The target was a bacterial protein annotated as containing an abortive infection protein-like C-terminal domain. The site was a stretch of helix and loop where exposed aromatic rings sat among charged side chains, and the binder was an antibody Fv. All the structures and binding outcomes I describe came from computation, and none was measured.

The target's sequence: MEKLKELIQQYHRWQGLKDYVEKIEYFKTFDFPSAIGNAKALIESICKTILDEQKTYEYKTNDSVNKLVTETIKTLNINLTNGVATFGSGLITASQNLGELRNRIDTSSHGQSLLTSKDNQIEELTAYFLISSVELIACFLIKYYEIEHPRKQQEKEILFTDFEDFNLYLDTEYGNANIAGLFYATSETLFLIDKIAYQTKYQEYLGSQNETN

The starting antibody: VH: DVQLQESGPSLVKPSQTLSLTCSVTGDSITLYAWSWIRKFPGNRLEYMGYVLIDGSTNYNPSLKSRISITRDTSKNQYYLDLNSVTTEDTATYYCANGSGEYWGQGTLVTVSA VL: DIVLTQSPATLSVTPGNSVSLSCRASQSISFLFHWYQQKSHESPRLLIKYKDERVSGIPSRFRGRGRGTRFRLSINSVETEDFGMYFCQQLSVDPSTFGGGTKLEIK

Co-folded model of the target and the binder:
């Protein structure tokens, strides 16, 4: 789960997931039911963190992992094209299979053994793919959330109307942005797309105004 | 419930091979790593080794090449072979899953001429 | 090998009092650390797995904590069924090793 470990290190918000990742990596070779349980808990923790911070859905203690993923995808307002819609549908399906596999393993521990060694090999392979899918789901949710919701200290609240002279400068200097045949003011486009770049350009603008005088 | 039962001889002569079987019921042995642990007179516990879910093994270096742990997934059993035993191998032998959540009852094996 | 040193070797306690058992590792270990209870003529019973996770059915008076090289098992309000041997185990570095044990006995 190396990609997920990198994301956890990169974003302080997610560093509490480290224990889940360590347990999953250990249990996949030592205790497969525990690997699945920690994989499920990892996804639930990500979803609950996003849902709590966005305050969009009040999850219940008996909500399935599939329900939590579904509500989290809605909360992130992921507008899906054909390919992305298929991928999002696959994430929801993978999360449902994770929940169902955990229930099946729990039922088998009540005195029913798994089938022959051939069937055991197929189940092992299926569970391996489910653990890999968990990393994919986790990385997608974390990365998407962090792109849309960076830390508050890095994203300072500014009002577009507070910079009227600078907005005029940007629009005069760079003209309009053309996005899919629609024209937008460069100042407004930059403000909406990349506020950090907007603020950087503002500081450059302030410097150039002082030097001209 | 997962249950483990050791079986094998209670008396083994020096230089012979100690062979034990652990029979597992209640779940498939393919879902866990499995280990052998022994308790010497005087309450010292020694972890002997384990077999992983994928069938690979890891052995305590103190047992060198004397130890072998194998499994038969069709019988839901795994095995300990300890070669060239001496009186110092007299102990109670336990089978357990890798996490130590499930243990057998233990079997006393005495190595004596 | 990682040496686990348990202290005290024997701990005498009156039922109702609380105790803490110590296990010290010769080098830093991960979360792969367990506590067991073993009564006479019984197999070891896992109490606390992975430093601080109580096994299902273990009373809440048992609590594990620690990190690095220092680990403790706390028993709040000791009951008569709690007397026996306690072992720590590390699985962080192969080969796995056990502590020498602490005997908990009635005062």
């Amino acid at each position: 789960m190396e990609k997920l470990k990198e994301l956890i290190q990169q974003y302080h918000r997610w560093q509490g997931l480290k224990d889940y990742v360590e347990k999953i990596e250990y249990f996949k070779t030592f205790d497969f039911p525990s690997a699945i349980g920690n994989a499920k808990a990892l996804i639930e923790s990500i979803c609950k963190t996003i849902l709590d911070e966005q305050k969009t859905y009040e999850y219940k203690t008996n909500d399935s992992v599939n329900k939590l993923v579904t509500e989290t995808i809605k909360t992130l307002n992921i507008n899906l094209t054909n390919g992305v819609a298929t991928f999002g549908s696959g994430l929801i399906t993978a999360s449902q299979n994770l929940g169902e596999l955990r229930n099946r393993i729990d039922t088998s521990s009540h005195g029913q053994s798994l089938l022959t060694s051939k069937d055991n090999q197929i189940e092992e392979l299926t569970a391996y793919f489910l653990i890999s899918s968990v990393e994919l789901i986790a990385c997608f949710l974390i990365k998407y959330y962090e792109i849309e919701h960076p830390r508050k200290q890095q994203e300072k609240e500014i009002l577009f109307t507070d910079f009227e002279d600078f907005n005029l400068y940007l629009d005069t200097e760079y003209g309009n942005a053309n996005i899919a045949g629609l024209f937008y003011a460069t100042s407004e486009t930059l403000f909406l797309i990349d506020k950090i770049a907007y603020q950087t350009k503002y500081q450059e603008y302030l410097g150039s105004q002082n030097e001209t005088n | 419930d997962v249950q483990l039962q050791e079986s094998g001889p209670s008396l083994v002569k020096p230089s012979q091979t100690l062979s034990l079987t652990c029979s597992v019921t209640g779940d498939s042995i393919t879902l866990y790593a499995w280990s052998w642990i022994r308790k010497f007179p005087g309450n010292r516990l020694e972890y002997m080794g384990y077999v992983l879910i994928d069938g690979s093994t890891n052995y305590n270096p103190s047992l060198k090449s004397r130890i072998s742990i194998t499994r038969d997934t069709s019988k839901n059993q795994y095995y300990l072979d300890l070669n060239s035993v001496t009186t110092e191998d007299t102990a109670t032998y336990y089978c357990a899953n890798g996490s130590g959540e499930y243990w057998g009852q233990g079997t006393l094996v005495t190595v004596s001429a | 090998d990682i040496v686990l040193t348990q202290s005290p070797a024997t701990l005498s306690v009156t039922p109702g009092n609380s105790v803490s058992l110590s296990c010290r590792a010769s080098q830093s270990i991960s979360f792969l650390f367990h506590w067991y209870q073993q009564k006479s003529h019984e197999s070891p019973r896992l109490l606390i797995k992975y430093k601080d996770e109580r096994v299902s059915g273990i009373p809440s008076r048992f609590r594990g904590r620690g990190r690095g090289t220092r680990f403790r098992l706390s028993i709040n309000s000791v009951e008569t069924e709690d007397f026996g041997m306690y072992f720590c185990q590390q699985l962080s570095v192969d080969p796995s090793t056990f502590g020498g044990g602490t005997k908990l006995e009635i005062k």

I number residues sequentially along each chain, without an antibody numbering scheme. At the outset, the heavy chain lay against target residues T29 to P33, making backbone hydrogen bonds, while the light chain covered the helix bearing E22, K23, Y26 and F27. Each mutant was built on the best design so far, which I call the parent.

The first mutant had heavy-chain Y to E at position 32 and I to A at position 53. The tyrosine had rested on target D31 and P33. The isoleucine had lain along target T29 to F32, its backbone hydrogen-bonded to T29. When binding was assessed, this mutant was predicted to bind far less strongly than the parent. It had no reliable pose, so I can only infer the cause: glutamate brought negative charge toward target D31, and alanine removed much of a hydrophobic contact.

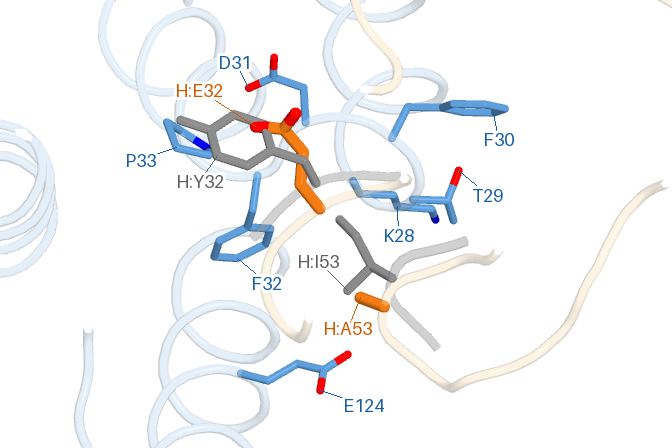
Heavy-chain I53A and Y32E are laid onto the parent's pose near target T29 to P33, with old side chains gray, new ones orange and target residues blue. In every panel, a dashed line is a polar contact in that particular model; only those that persist from model to model count as bonds in the text.

Next came light-chain F to W at position 31, where the phenylalanine had leaned on target E22, K23 and Y26. Given this substitution, the antibody was expected to bind better, and the mutant became the parent. The pose shifted, and tryptophan kept those neighbors, reached target F27 and hydrogen-bonded to E22. The likely advantage was its indole, which offers a broader ring and an NH donor that phenylalanine lacks.

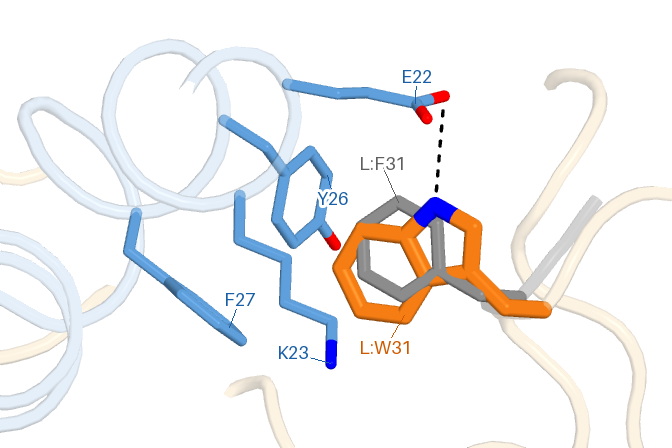
Light-chain F31W is shown with target E22, K23, Y26 and F27.

The third mutant had heavy-chain D to N at position 27 and L to T at position 52. The aspartate had touched target S109, and the leucine T29 and F30. Carrying both, the antibody was predicted to bind better, so both were kept. In a shifted pose, asparagine only grazed target S108, while threonine retained the leucine's partners. Removing a charge or trimming bulk may have helped, but the contacts offered no clear explanation.

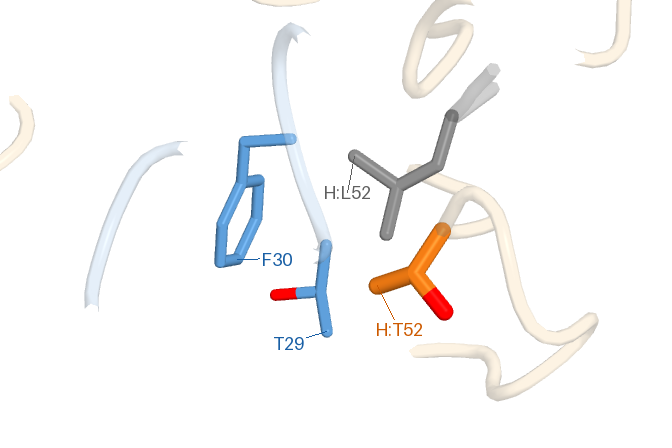
Heavy-chain L52T is shown with target T29 and F30.

Then we had heavy-chain N to T at position 27, which had grazed target S108, and Y to N at position 32, which had rested on target D31 and P33. Modelled binding came out weaker than the parent's. The threonine found no lasting partner, and the asparagine merely brushed target F30 and D31. Losing the ring against P33 was a plausible cost, since aromatic faces pack well on proline.

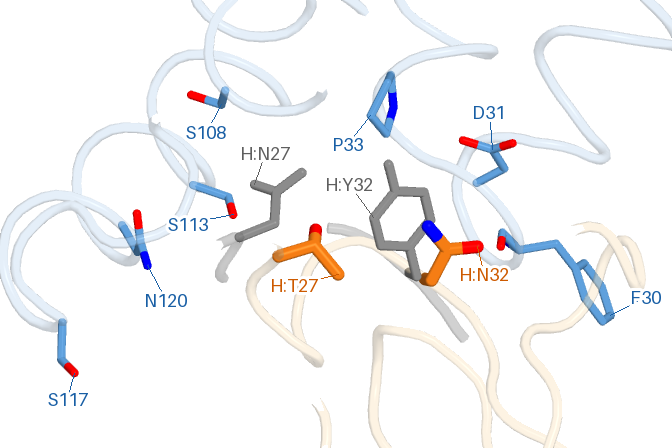
Heavy-chain Y32N and N27T are shown with target residues including F30, D31, P33 and S108.

The fifth mutant combined heavy-chain L to Y at position 31 and A to L at position 33 with light-chain Y to G at position 50. The leucine had packed against target F32 and P33, the alanine against F30 and the tyrosine against F27. The heavy-chain pair had also made backbone hydrogen bonds to target F32 and F30. So altered, the antibody was expected to bind far worse, and no dependable pose emerged. Larger side chains may have crowded those backbone bonds, while glycine left nothing to cover F27.

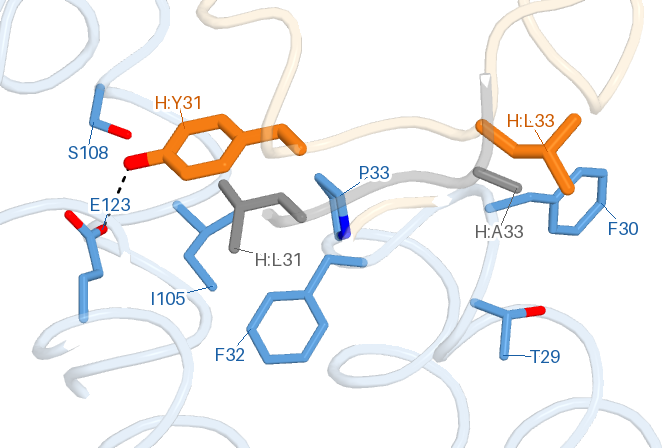
Heavy-chain L31Y and A33L are shown with target residues including T29, F30, F32 and P33.

The sixth had heavy-chain G to A at position 26, T to I at position 30 and Y to W at position 32. The glycine had skimmed target S108 and S109, the threonine had skimmed N120 and E124, and the tyrosine had lain on D31 and P33. With these, the antibody was predicted to bind worse than the parent. Alanine still brushed target S108, isoleucine packed on N120, and tryptophan hydrogen-bonded to D31 but left P33. The new bond perhaps did not repay the lost proline contact.

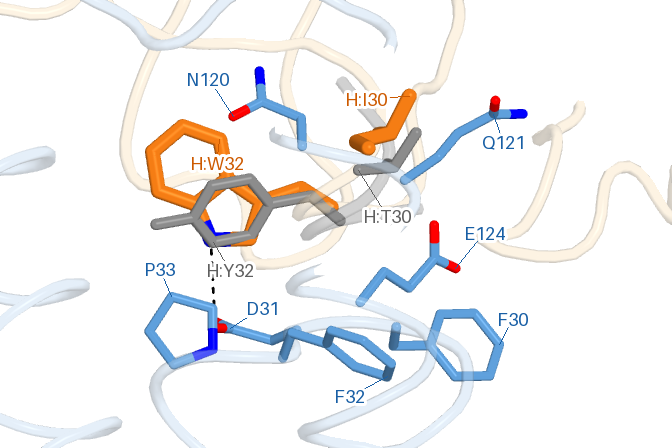
Heavy-chain Y32W and T30I are shown with target residues including D31, P33, N120 and E124.

Next were heavy-chain Y to F at position 32 and I to S at position 53, with light-chain Y to Q at position 50. The old residues had covered, respectively, target D31 and P33, T29 to F32, and F27. The computed result was weaker binding than the parent's. Phenylalanine preserved the tyrosine's contacts, and glutamine stayed on target F27 while hydrogen-bonding to K23. Serine added a hydrogen bond to the backbone of target T29 but lost F30 to F32, and heavy-chain T52 also let go of F30. I suspect the lost packing outweighed the added polar bonds.

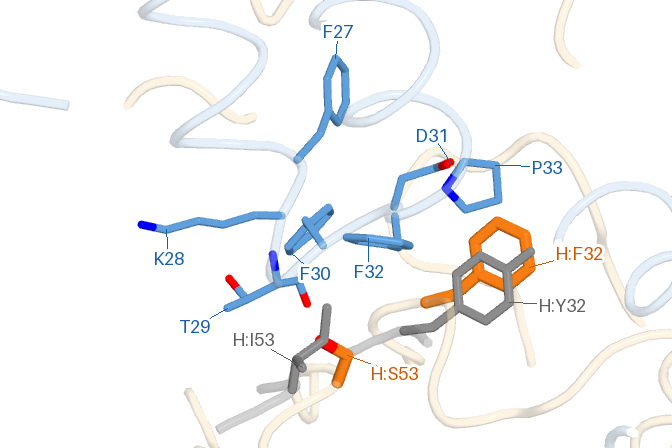
Heavy-chain I53S and Y32F are shown with target F27 to P33.

The eighth mutant had heavy-chain L to I at position 31, G to A at position 98 and S to T at position 99. The leucine had packed on target F32 and P33, the glycine had no stable contact, and the serine had brushed target D31. Given all three, the antibody was expected to bind better, and this became the parent. The pose moved. Isoleucine kept the backbone bond to target F32 and packed on P33 and L115, alanine met F30, and threonine met Y26. These small gains in nonpolar contact apparently outweighed heavy-chain T52 leaving target F30 and heavy-chain E101 nearing the like-charged target D31. No single substitution could be credited.

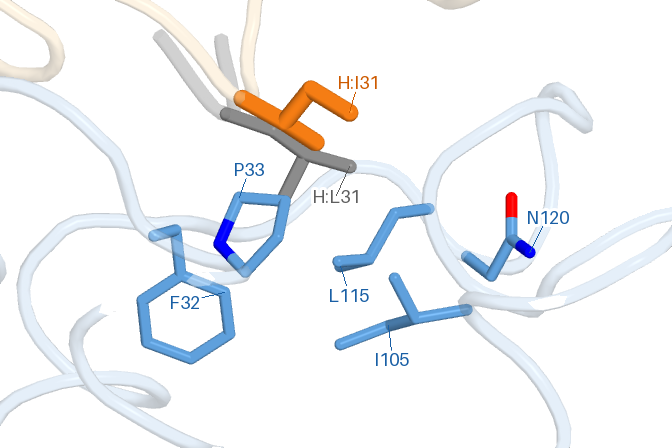
Heavy-chain L31I is shown with target residues including F32, P33 and L115.

Then came heavy-chain I to Y at position 31 and I to F at position 53, replacing side chains that had touched target P33 and L115, and T29 to F32, respectively. Carrying these rings, the antibody was predicted to bind worse. Tyrosine lost target L115. Phenylalanine reached target K28 but lost F30, D31 and the backbone bond to T29. Light-chain W31 also lost its bond to target E22, suggesting that the extra bulk disturbed how the whole antibody sat.

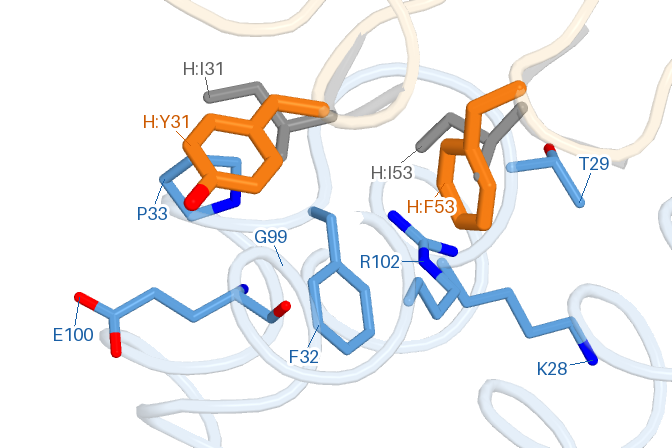
Heavy-chain I53F and I31Y are shown near target K28, T29, F32 and P33, with the parent laid onto the new pose.

The tenth mutant had heavy-chain Y to D at position 32 and Y to W at position 50, where the tyrosines had touched target D31 and P33, and F30, respectively. Its predicted binding fell far below the parent's, with no trustworthy pose. As with the earlier glutamate, an acid beside target D31 was a likely culprit, though it again came with another substitution.

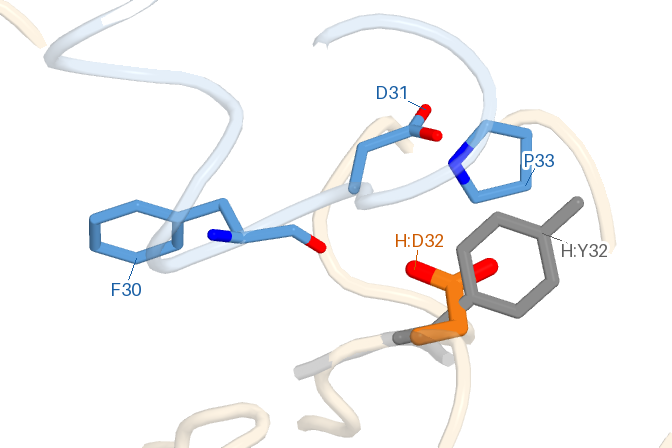
Heavy-chain Y32D is laid onto the parent's pose beside target F30, D31 and P33.

The eleventh had heavy-chain A to I at position 33, Y to P at position 50 and I to E at position 53. All three old residues had packed on target F30, and the alanine and isoleucine had made backbone bonds to F30 and T29. Given this set, the antibody was expected to bind far worse, and it could not be placed with confidence. Crowding at 33, a strand distorted by proline and a charge in a hydrophobic contact were all plausible causes.

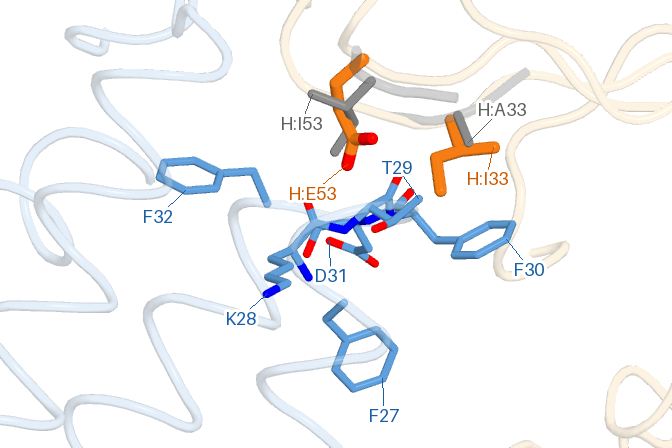
Heavy-chain I53E and A33I are laid onto the parent's pose beside target F27 to F32.

We then had heavy-chain N to D at position 27, S to L at position 28 and Y to W at position 50. The asparagine by now had no stable partner, the serine had touched target T116, and the tyrosine F30. With these, the antibody was predicted to bind worse. Neither aspartate nor leucine held a contact, while tryptophan stayed on target F30 and heavy-chain T52 regained it. Losing T116 or restoring the charge may have mattered. The milder decline also pointed toward the aspartate at 32 as the larger problem in the tenth mutant.

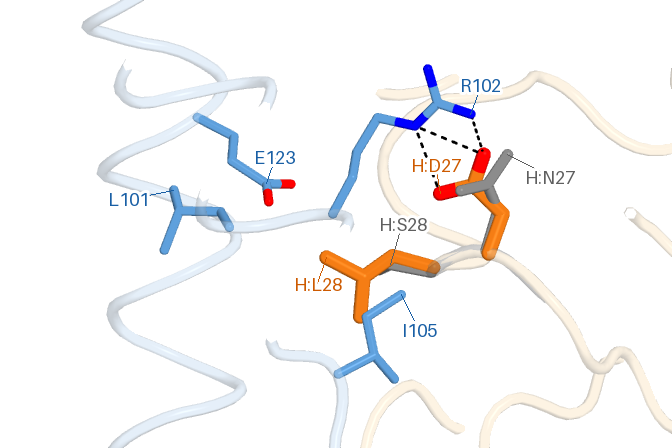
Heavy-chain S28L and N27D are shown with target L101, R102, I105 and E123, with the parent laid onto the new pose.

The thirteenth paired heavy-chain I to F at position 31, which had touched target P33 and L115, with light-chain L to E at position 91, which had grazed target Y26. Computed binding was weaker than the parent's. In a shifted pose, phenylalanine traded its predecessor's packing for target F32, I105, E123 and E124. Glutamate hydrogen-bonded to target Y26, but heavy-chain T99 lost that ring. The new contacts seemed to displace more useful ones.

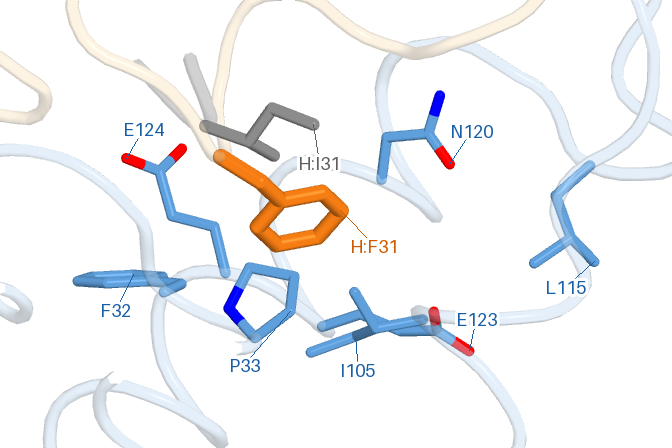
Heavy-chain I31F is shown with target residues including F32, P33, I105, L115 and E124.

The fourteenth had heavy-chain G to N at position 26, Y to W at position 32 and Y to R at position 50. The glycine had no lasting contact, while the tyrosines had touched target D31 and P33, and F30, respectively. Given these, the antibody was expected to bind worse. Asparagine found no partner, arginine lay on target F30, and tryptophan again bonded to D31 while leaving P33. As the pose moved, heavy-chain T52 regained target F30 and heavy-chain T99 lost Y26. Lost packing on P33 and Y26 was a reasonable explanation.

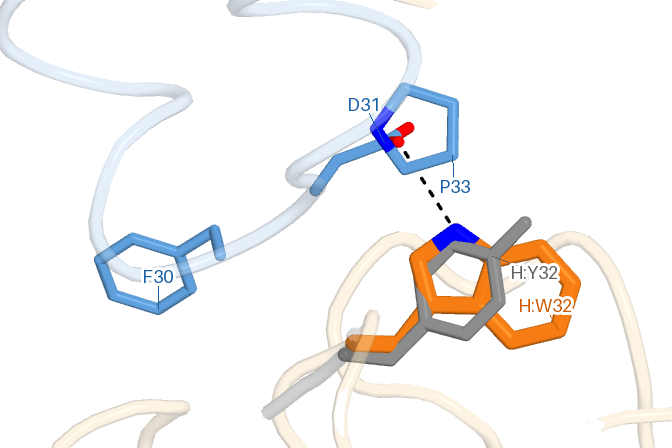
Heavy-chain Y32W is shown near target F30, D31 and P33, with the parent laid onto the new pose.

The best design overall was therefore the eighth mutant, carrying light-chain W31 and heavy-chain N27, I31, T52, A98 and T99. It was predicted to bind far better than the starting antibody, although its modelled interface was only moderately confident.

Its sequence: VH: DVQLQESGPSLVKPSQTLSLTCSVTGNSITIYAWSWIRKFPGNRLEYMGYVTIDGSTNYNPSLKSRISITRDTSKNQYYLDLNSVTTEDTATYYCANATGEYWGQGTLVTVSA VL: DIVLTQSPATLSVTPGNSVSLSCRASQSISWLFHWYQQKSHESPRLLIKYKDERVSGIPSRFRGRGRGTRFRLSINSVETEDFGMYFCQQLSVDPSTFGGGTKLEIK

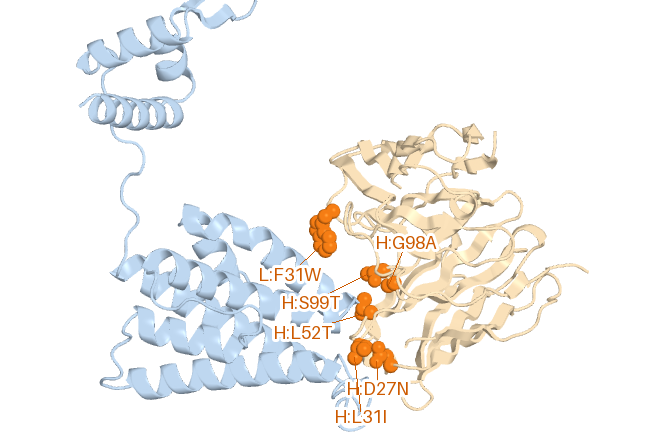
The final complex is shown with the target pale blue, the antibody pale orange and the side chains that differ from the start as orange spheres.

So what did this target want? On its helix, the predictions favored light-chain tryptophan at 31, covering target Y26 and F27 and bonding to E22. That was the only substitution tested alone. Beside it, light-chain Y50 stayed on target F27, and light-chain E53 kept a salt bridge to K23.

Along target T29 to P33, the predictions favored backbone hydrogen bonds from heavy-chain 31, 33 and 53, with isoleucine at 31 and 53 and a small alanine at 33. They also favored heavy-chain tyrosines at 32 and 50, against target P33 and F30, and compact side chains at heavy-chain 98 and 99, against target F30 and Y26.

With the caution that these changes came in combinations, the predictions argued against acids at heavy-chain 32, rings at 31, bulk at 33, and small, charged or aromatic replacements at 53. They also argued against giving up packing to gain a hydrogen bond.